# Side-chain swaps in a nanobody against GvpG

The target is gas vesicle protein GvpG from unclassified Planctomycetota.

Target sequence: MFLIDDILLAPLKGLAAVCRQVQDAARQELDGQHKAALAALAELHKELESGRIEEEEFDVQEARLLEQLESIERTLNPEG

Starting nanobody, numbered sequentially along the chain: EVQLLESGGGLVQPGGSLRLSCAASGRTSSTYSIGWFRQAPGKGREFVATISPLGLLIYYGDSVKGRFTISRDNSKNTAYLQMNSLRAEDTAVYYCAATRISSSKAAREGYYDYWGQGTQVTVSS

Predicted complex (target, then binder):
Amino acid sequence: MFLIDDILLAPLKGLAAVCRQVQDAARQELDGQHKAALAALAELHKELESGRIEEEEFDVQEARLLEQLESIERTLNPEG
Amino acid sequence: EVQLLESGGGLVQPGGSLRLSCAASGRTSSTYSIGWFRQAPGKGREFVATISPLGLLIYYGDSVKGRFTISRDNSKNTAYLQMNSLRAEDTAVYYCAATRISSSKAAREGYYDYWGQGTQVTVSS
Repeated sequence: MFLIDDILLAPLKGLAAVCRQVQDAARQELDGQHKAALAALAELHKELESGRIEEEEFDVQEARLLEQLESIERTLNPEG
Repeated sequence: EVQLLESGGGLVQPGGSLRLSCAASGRTSSTYSIGWFRQAPGKGREFVATISPLGLLIYYGDSVKGRFTISRDNSKNTAYLQMNSLRAEDTAVYYCAATRISSSKAAREGYYDYWGQGTQVTVSS
């Protein structure tokens, strides 16, 4: 039994729906990572203010978080 | 790659107030600390204030503590310097600048990578 026109097109429609679900999940994960990075940065600032870390360690950790934020924001908004 | 433009300077009487704006443009400008420095004629640059990317760390120069307030709005990529109780000695060209440093080192002009062109503030009766 060979595929009829509707059977041939059904896999393409199903693939498009799966691709959309993957795109939505990826966007949601990136938004979550962005939110988590902002929260980690805020916590790092609180640690500095409370004296739990020294300025040299703060500068290193902040630079890592800021680079992460820049990378996430570039992916979400590739036009810059 | 960050470009900075100051605005809001002008002539104001002693005791008056003025708000400066520093509009930042370019990729990732929201991840920089924004600082204000000023330079009176014939003098070196003096640290005024700095604000971290999240606005949680703020430092003021001793001469402006209690009179000036720095803030930022990352949705507009703009930092503000509210200057109250102005005095004649506040007369200077005010520069905004950007750095990736948010610790107390951000009070030192040598850590700043990008600079604006400056805006004149004159306090005179």

Every structure and binding outcome described here is computed, not measured.

## R27T

Swapping the nanobody's R27, in CDR1, for threonine leaves predicted affinity about the same. The arginine sits near the target's R74, another positive charge, while threonine makes no lasting contact. Removing a possible repulsion brings no evident benefit, so the starting design remains the baseline.

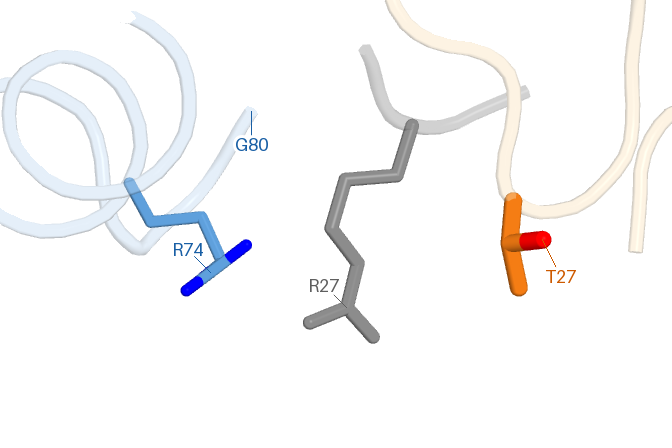
R27T beside target R74 and G80, with the old side chain in gray, the new one in orange and target residues in blue. Dashes in these pictures mark polar contacts in a single prediction; the description keeps to bonds found in a majority of the models.

## L57M

The CDR2 mutant L57M is expected to bind about as well as the baseline, which stays in place. Leucine rests against target L48, E49 and F58. Methionine is also hydrophobic and could plausibly cover that patch, but the mutant's placement is too uncertain to confirm this.

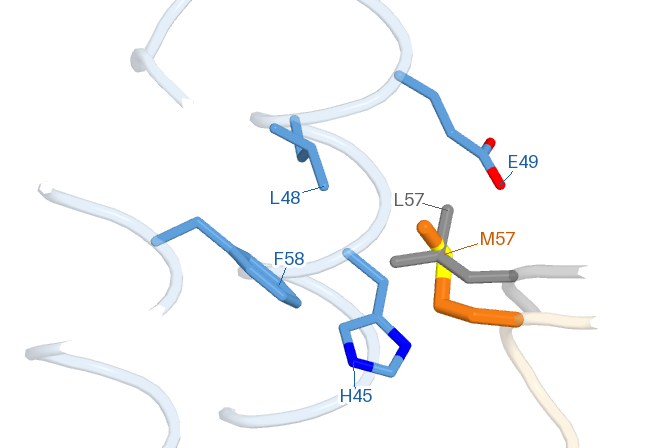
L57M with target H45, L48, E49 and F58.

## S102H

With S102H in CDR3, predicted affinity is lower, and the swap is dropped. Serine lies against target F58 and hydrogen-bonds to E62. A histidine ring may be too bulky for that space, although the mutant has no reliable binding geometry in which to check.

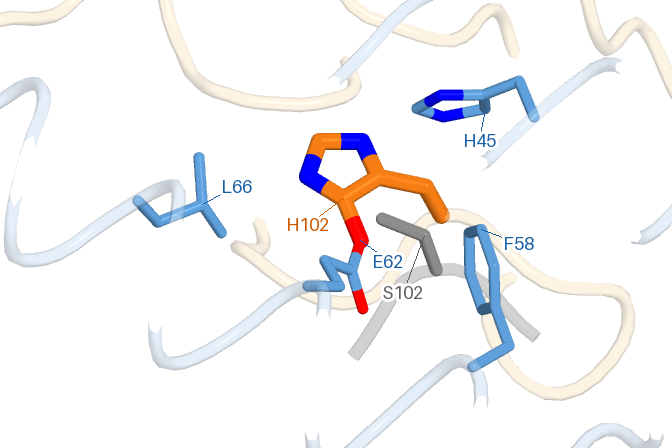
S102H with target H45, F58, E62 and L66.

## R100W

R100W, also in CDR3, is expected to be a weaker binder and is not kept. Arginine forms a salt bridge with target E70, which neutral tryptophan cannot do. The missing charge pair is a likely cause, but where the mutant would sit is unclear.

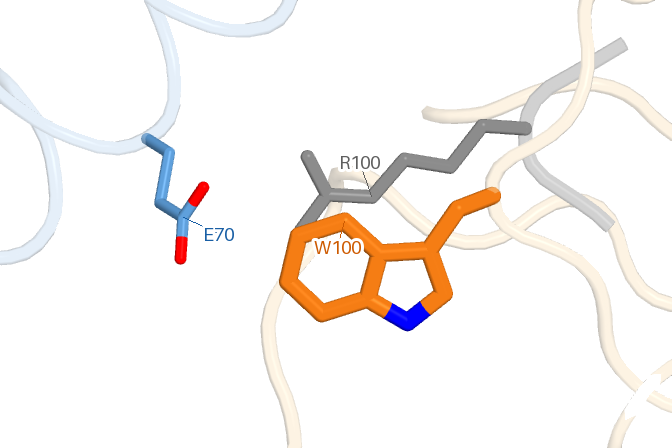
R100W with target E70.

## Y59F

Predicted affinity is essentially unchanged by Y59F in CDR2. Neither ring keeps a contact with the target. Elsewhere, nanobody S30 gains a hydrogen bond to target E73 while nanobody T31 loses one to E70, an exchange that may roughly cancel. The starting design is still the baseline.

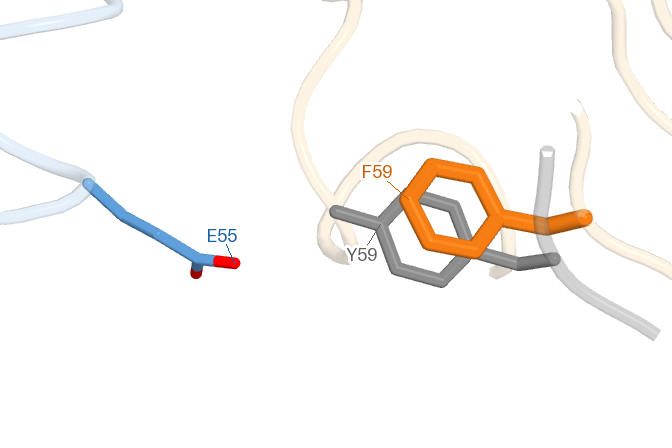
Y59F with target E55.

## T28F

The CDR1 swap T28F gives higher predicted affinity and becomes the baseline. Threonine touches only target E70, whereas phenylalanine spreads across E70, E73 and R74. These residues have charged tips, but their hydrocarbon stems can make a suitable bed for a flat ring.

Other contacts shift too. Nanobody R27 gains hydrogen bonds to the target backbone at E73 and N77, and nanobody R100 leans on target L66, while nanobody T31 loses its hydrogen bond to E70. The benefit probably reflects both the ring and these adjustments.

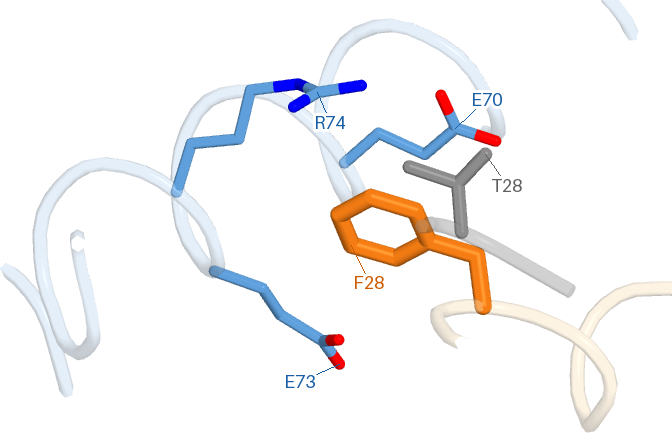
T28F with target E70, E73 and R74.

## F28L

Replacing the new phenylalanine with leucine lowers predicted affinity, so F28 stays. The ring spans target E70, E73 and R74, but the leucine mutant cannot be placed with confidence. Hydrophobicity alone seems insufficient here, and a broad, flat face may be what counts.

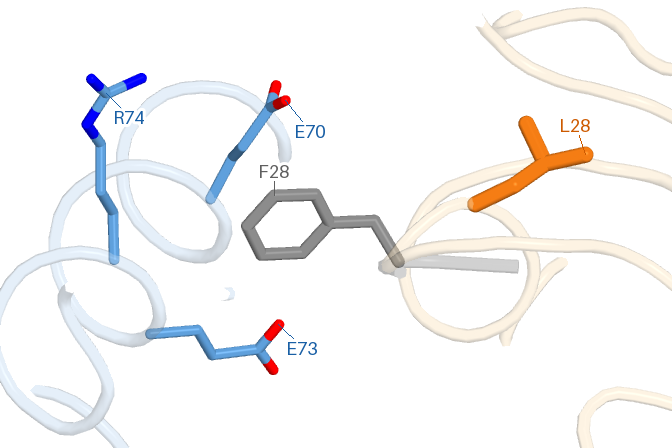
F28L with target E70, E73 and R74.

## A107L

A107L in CDR3 is expected to be a stronger binder and joins T28F in the baseline. Neither alanine nor leucine has a persistent contact with the target, so the contacts do not explain the gain. An effect on the loop's shape is possible but unproven.

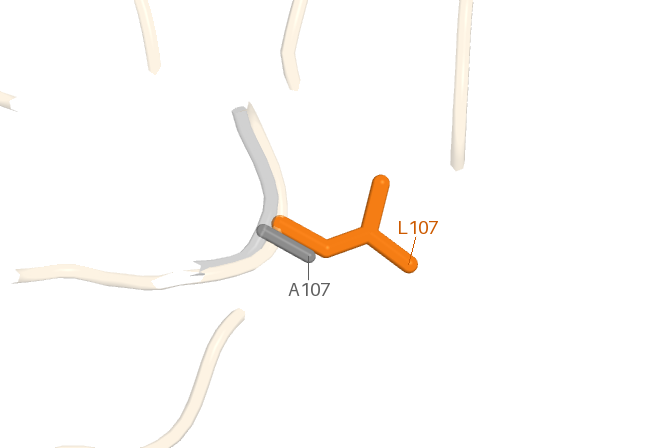
A107L, with no target residue near enough to be drawn.

## T31L

Predicted affinity is higher with T31L in CDR1, and the swap is carried forward alongside T28F and A107L. In the preceding baseline, threonine only grazes target L66. Leucine reaches L66, L69 and E70, probably burying more of this largely hydrophobic patch on the helix. Nanobody R27 also comes near the positive charge of target R74 again, which does not prevent the gain.

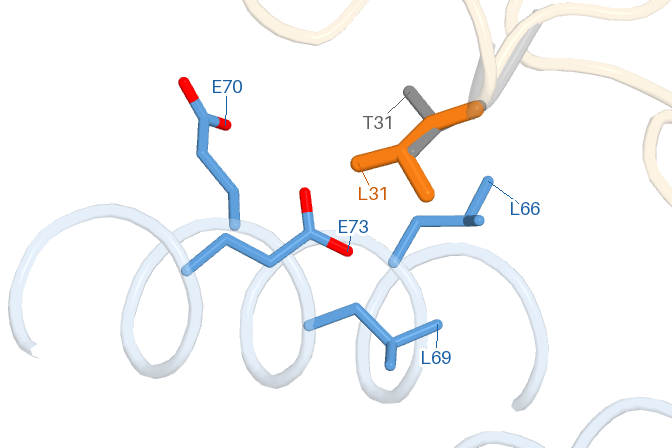
T31L with target L66, L69, E70 and E73.

## F28Y

For F28Y, predicted affinity holds about level, and the baseline keeps phenylalanine. Tyrosine still covers target E70 and E73 but not R74, and nanobody R27 is no longer close to that arginine's charge. Since tyrosine matches phenylalanine where leucine falls short, the aromatic ring looks like the useful feature.

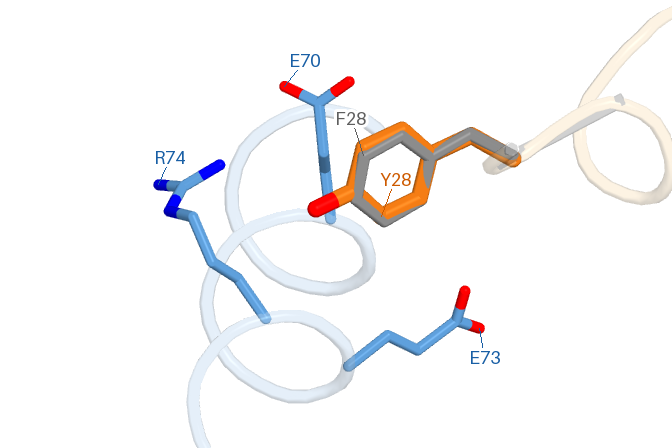
F28Y with target E70, E73 and R74.

## S102I

S102I is expected to be a much weaker binder and is discarded. In the baseline, this CDR3 serine touches target F58 and hydrogen-bonds to E62 through both side chain and backbone. Isoleucine adds branched bulk and has no hydroxyl, and the mutant's position on the target is unresolved. Together with the histidine result, this suggests a site suited to a small hydrogen-bond donor.

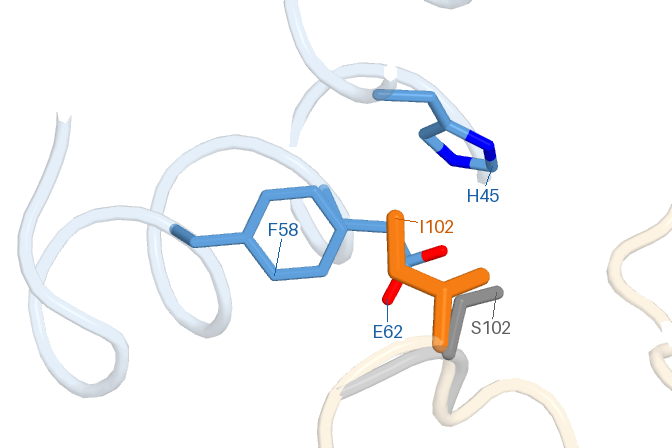
S102I with target H45, F58 and E62, the mutant laid onto the earlier design's pose.

## L56T

The CDR2 swap L56T makes little difference to predicted affinity and is not adopted. Leucine lies along target A42, H45 and K46, while threonine touches only H45 but also hydrogen-bonds to it. Nanobody L57 loses contact with target L48, and nanobody R27 loses a hydrogen bond to the backbone of target P78. The new polar contact may offset these losses.

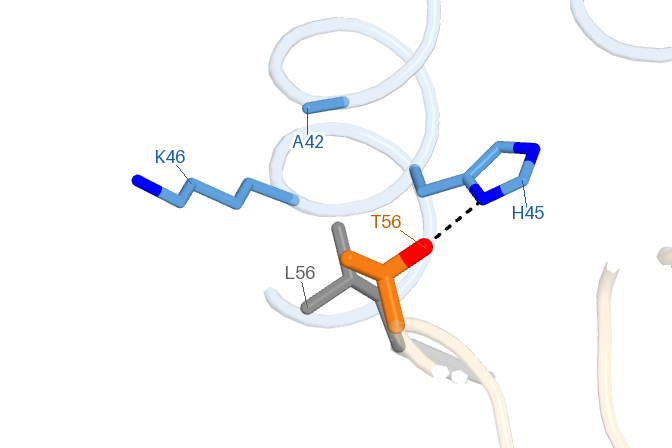
L56T with target A42, H45 and K46.

## S103D

Predicted affinity is far lower with S103D in CDR3, so the baseline stands. Serine nestles against target E55 and F58 and hydrogen-bonds to D59. The mutant adopts a different pose, in which aspartate has no stable contact with the target. A negative charge placed between the acidic E55 and D59 would probably be repelled, which could explain the move.

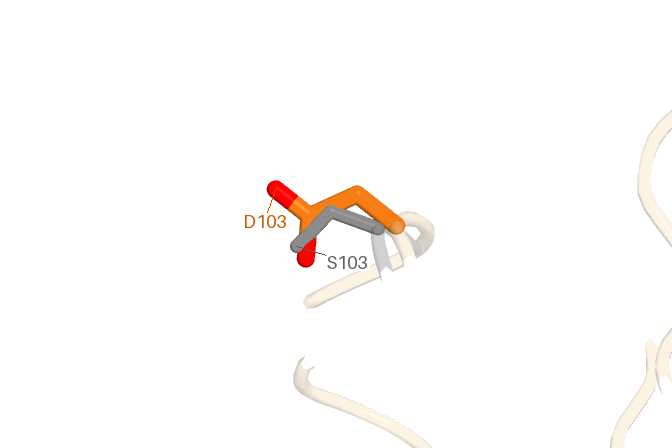
S103D with the old binder laid onto the new pose and no target residue near enough to be drawn.

## P53L

P53L in CDR2 is expected to be neither a stronger nor a weaker binder. Proline just brushes target H45, whereas leucine settles against L41. Meanwhile, nanobody R27 stops resting on target R74. The added hydrophobic contact yields no clear net benefit, and the baseline retains proline.

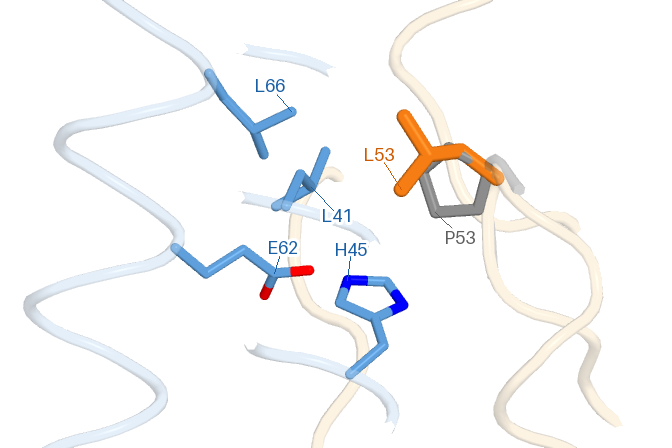
P53L with target L41, H45, E62 and L66.

## S104R

With S104R in CDR3, predicted affinity stays about where it is, and the swap is left out. Serine hydrogen-bonds to target E55 through side chain and backbone. Arginine keeps only the backbone bond and forms no salt bridge, despite the opposite charge nearby. The serine hydroxyl therefore appears dispensable.

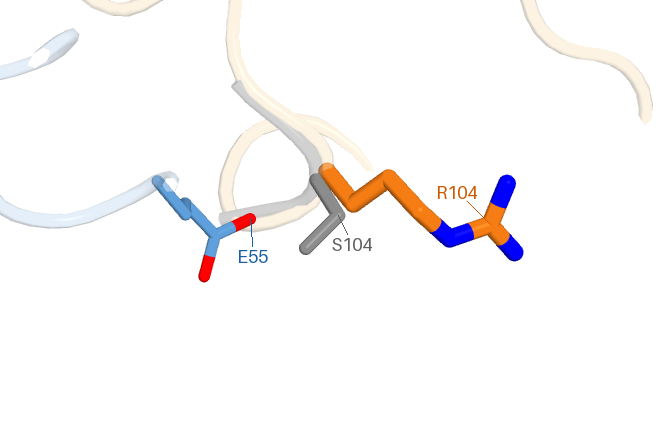
S104R with target E55.

## L57P

The CDR2 mutant L57P has much lower predicted affinity and is set aside. Leucine covers target H45, L48, E49 and F58, of which proline retains only H45. Nanobody L56 also loses target A42, and nanobody R27 loses its contacts with target R74 and the P78 backbone. Unlike the tolerated methionine, proline is short and constrains the backbone, so it probably both uncovers the patch and disturbs the loop.

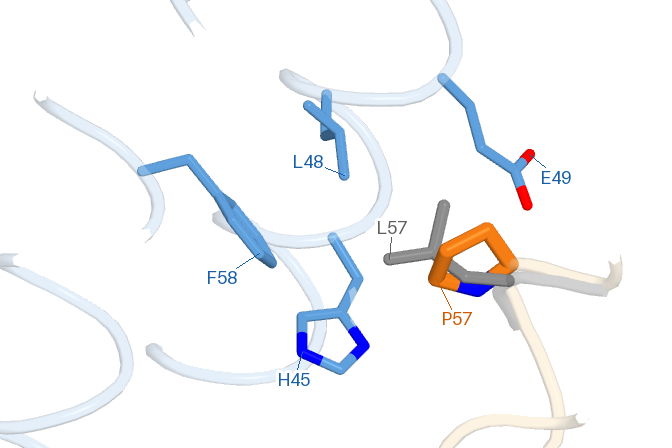
L57P with target H45, L48, E49 and F58.

## T28F+T31L+A107L

The best design overall carries T28F+T31L+A107L. It is expected to be a much stronger binder than the starting nanobody, and its interface is predicted with confidence.

Final sequence: EVQLLESGGGLVQPGGSLRLSCAASGRFSSLYSIGWFRQAPGKGREFVATISPLGLLIYYGDSVKGRFTISRDNSKNTAYLQMNSLRAEDTAVYYCAATRISSSKALREGYYDYWGQGTQVTVSS

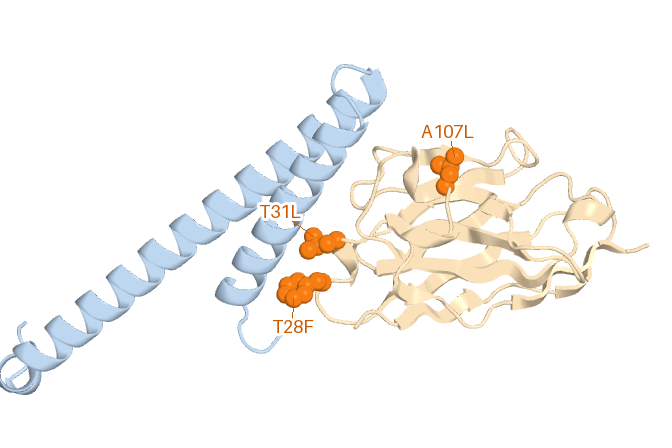
The whole final complex, with the target in pale blue, the nanobody in pale orange and the side chains that differ from the start as orange spheres.

## What GvpG wants from a binder

In CDR1, the predictions favor an aromatic ring at position 28, over target E70 and E73, and leucine at 31, against target L66, L69 and E70. Nanobody R27 hydrogen-bonds to the target backbone at N77 and P78 in the final design, though its replacement was tested only in the starting design, where it made little difference.

In CDR2, they favor a long hydrophobic side chain at 57, where leucine covers target H45, L48, E49 and F58. Nanobody L54, never varied, sits against target L41 and A42. Position 56 accepts leucine or threonine.

CDR3 faces an acidic surface, where the predictions favor positive charges and small hydrogen-bond donors. Nanobody R100 pairs with target E70, and the unvaried K105 with target E56 and D59. The serines at 102 and 103 hydrogen-bond to target E62 and D59 respectively, while 104 can hold target E55 through its backbone alone. Leucine at 107 is favored for reasons the contacts do not reveal.

The predictions argue against leucine in place of the ring at nanobody position 28, proline at 57, tryptophan at 100, bulkier side chains at 102 and a negative charge at 103.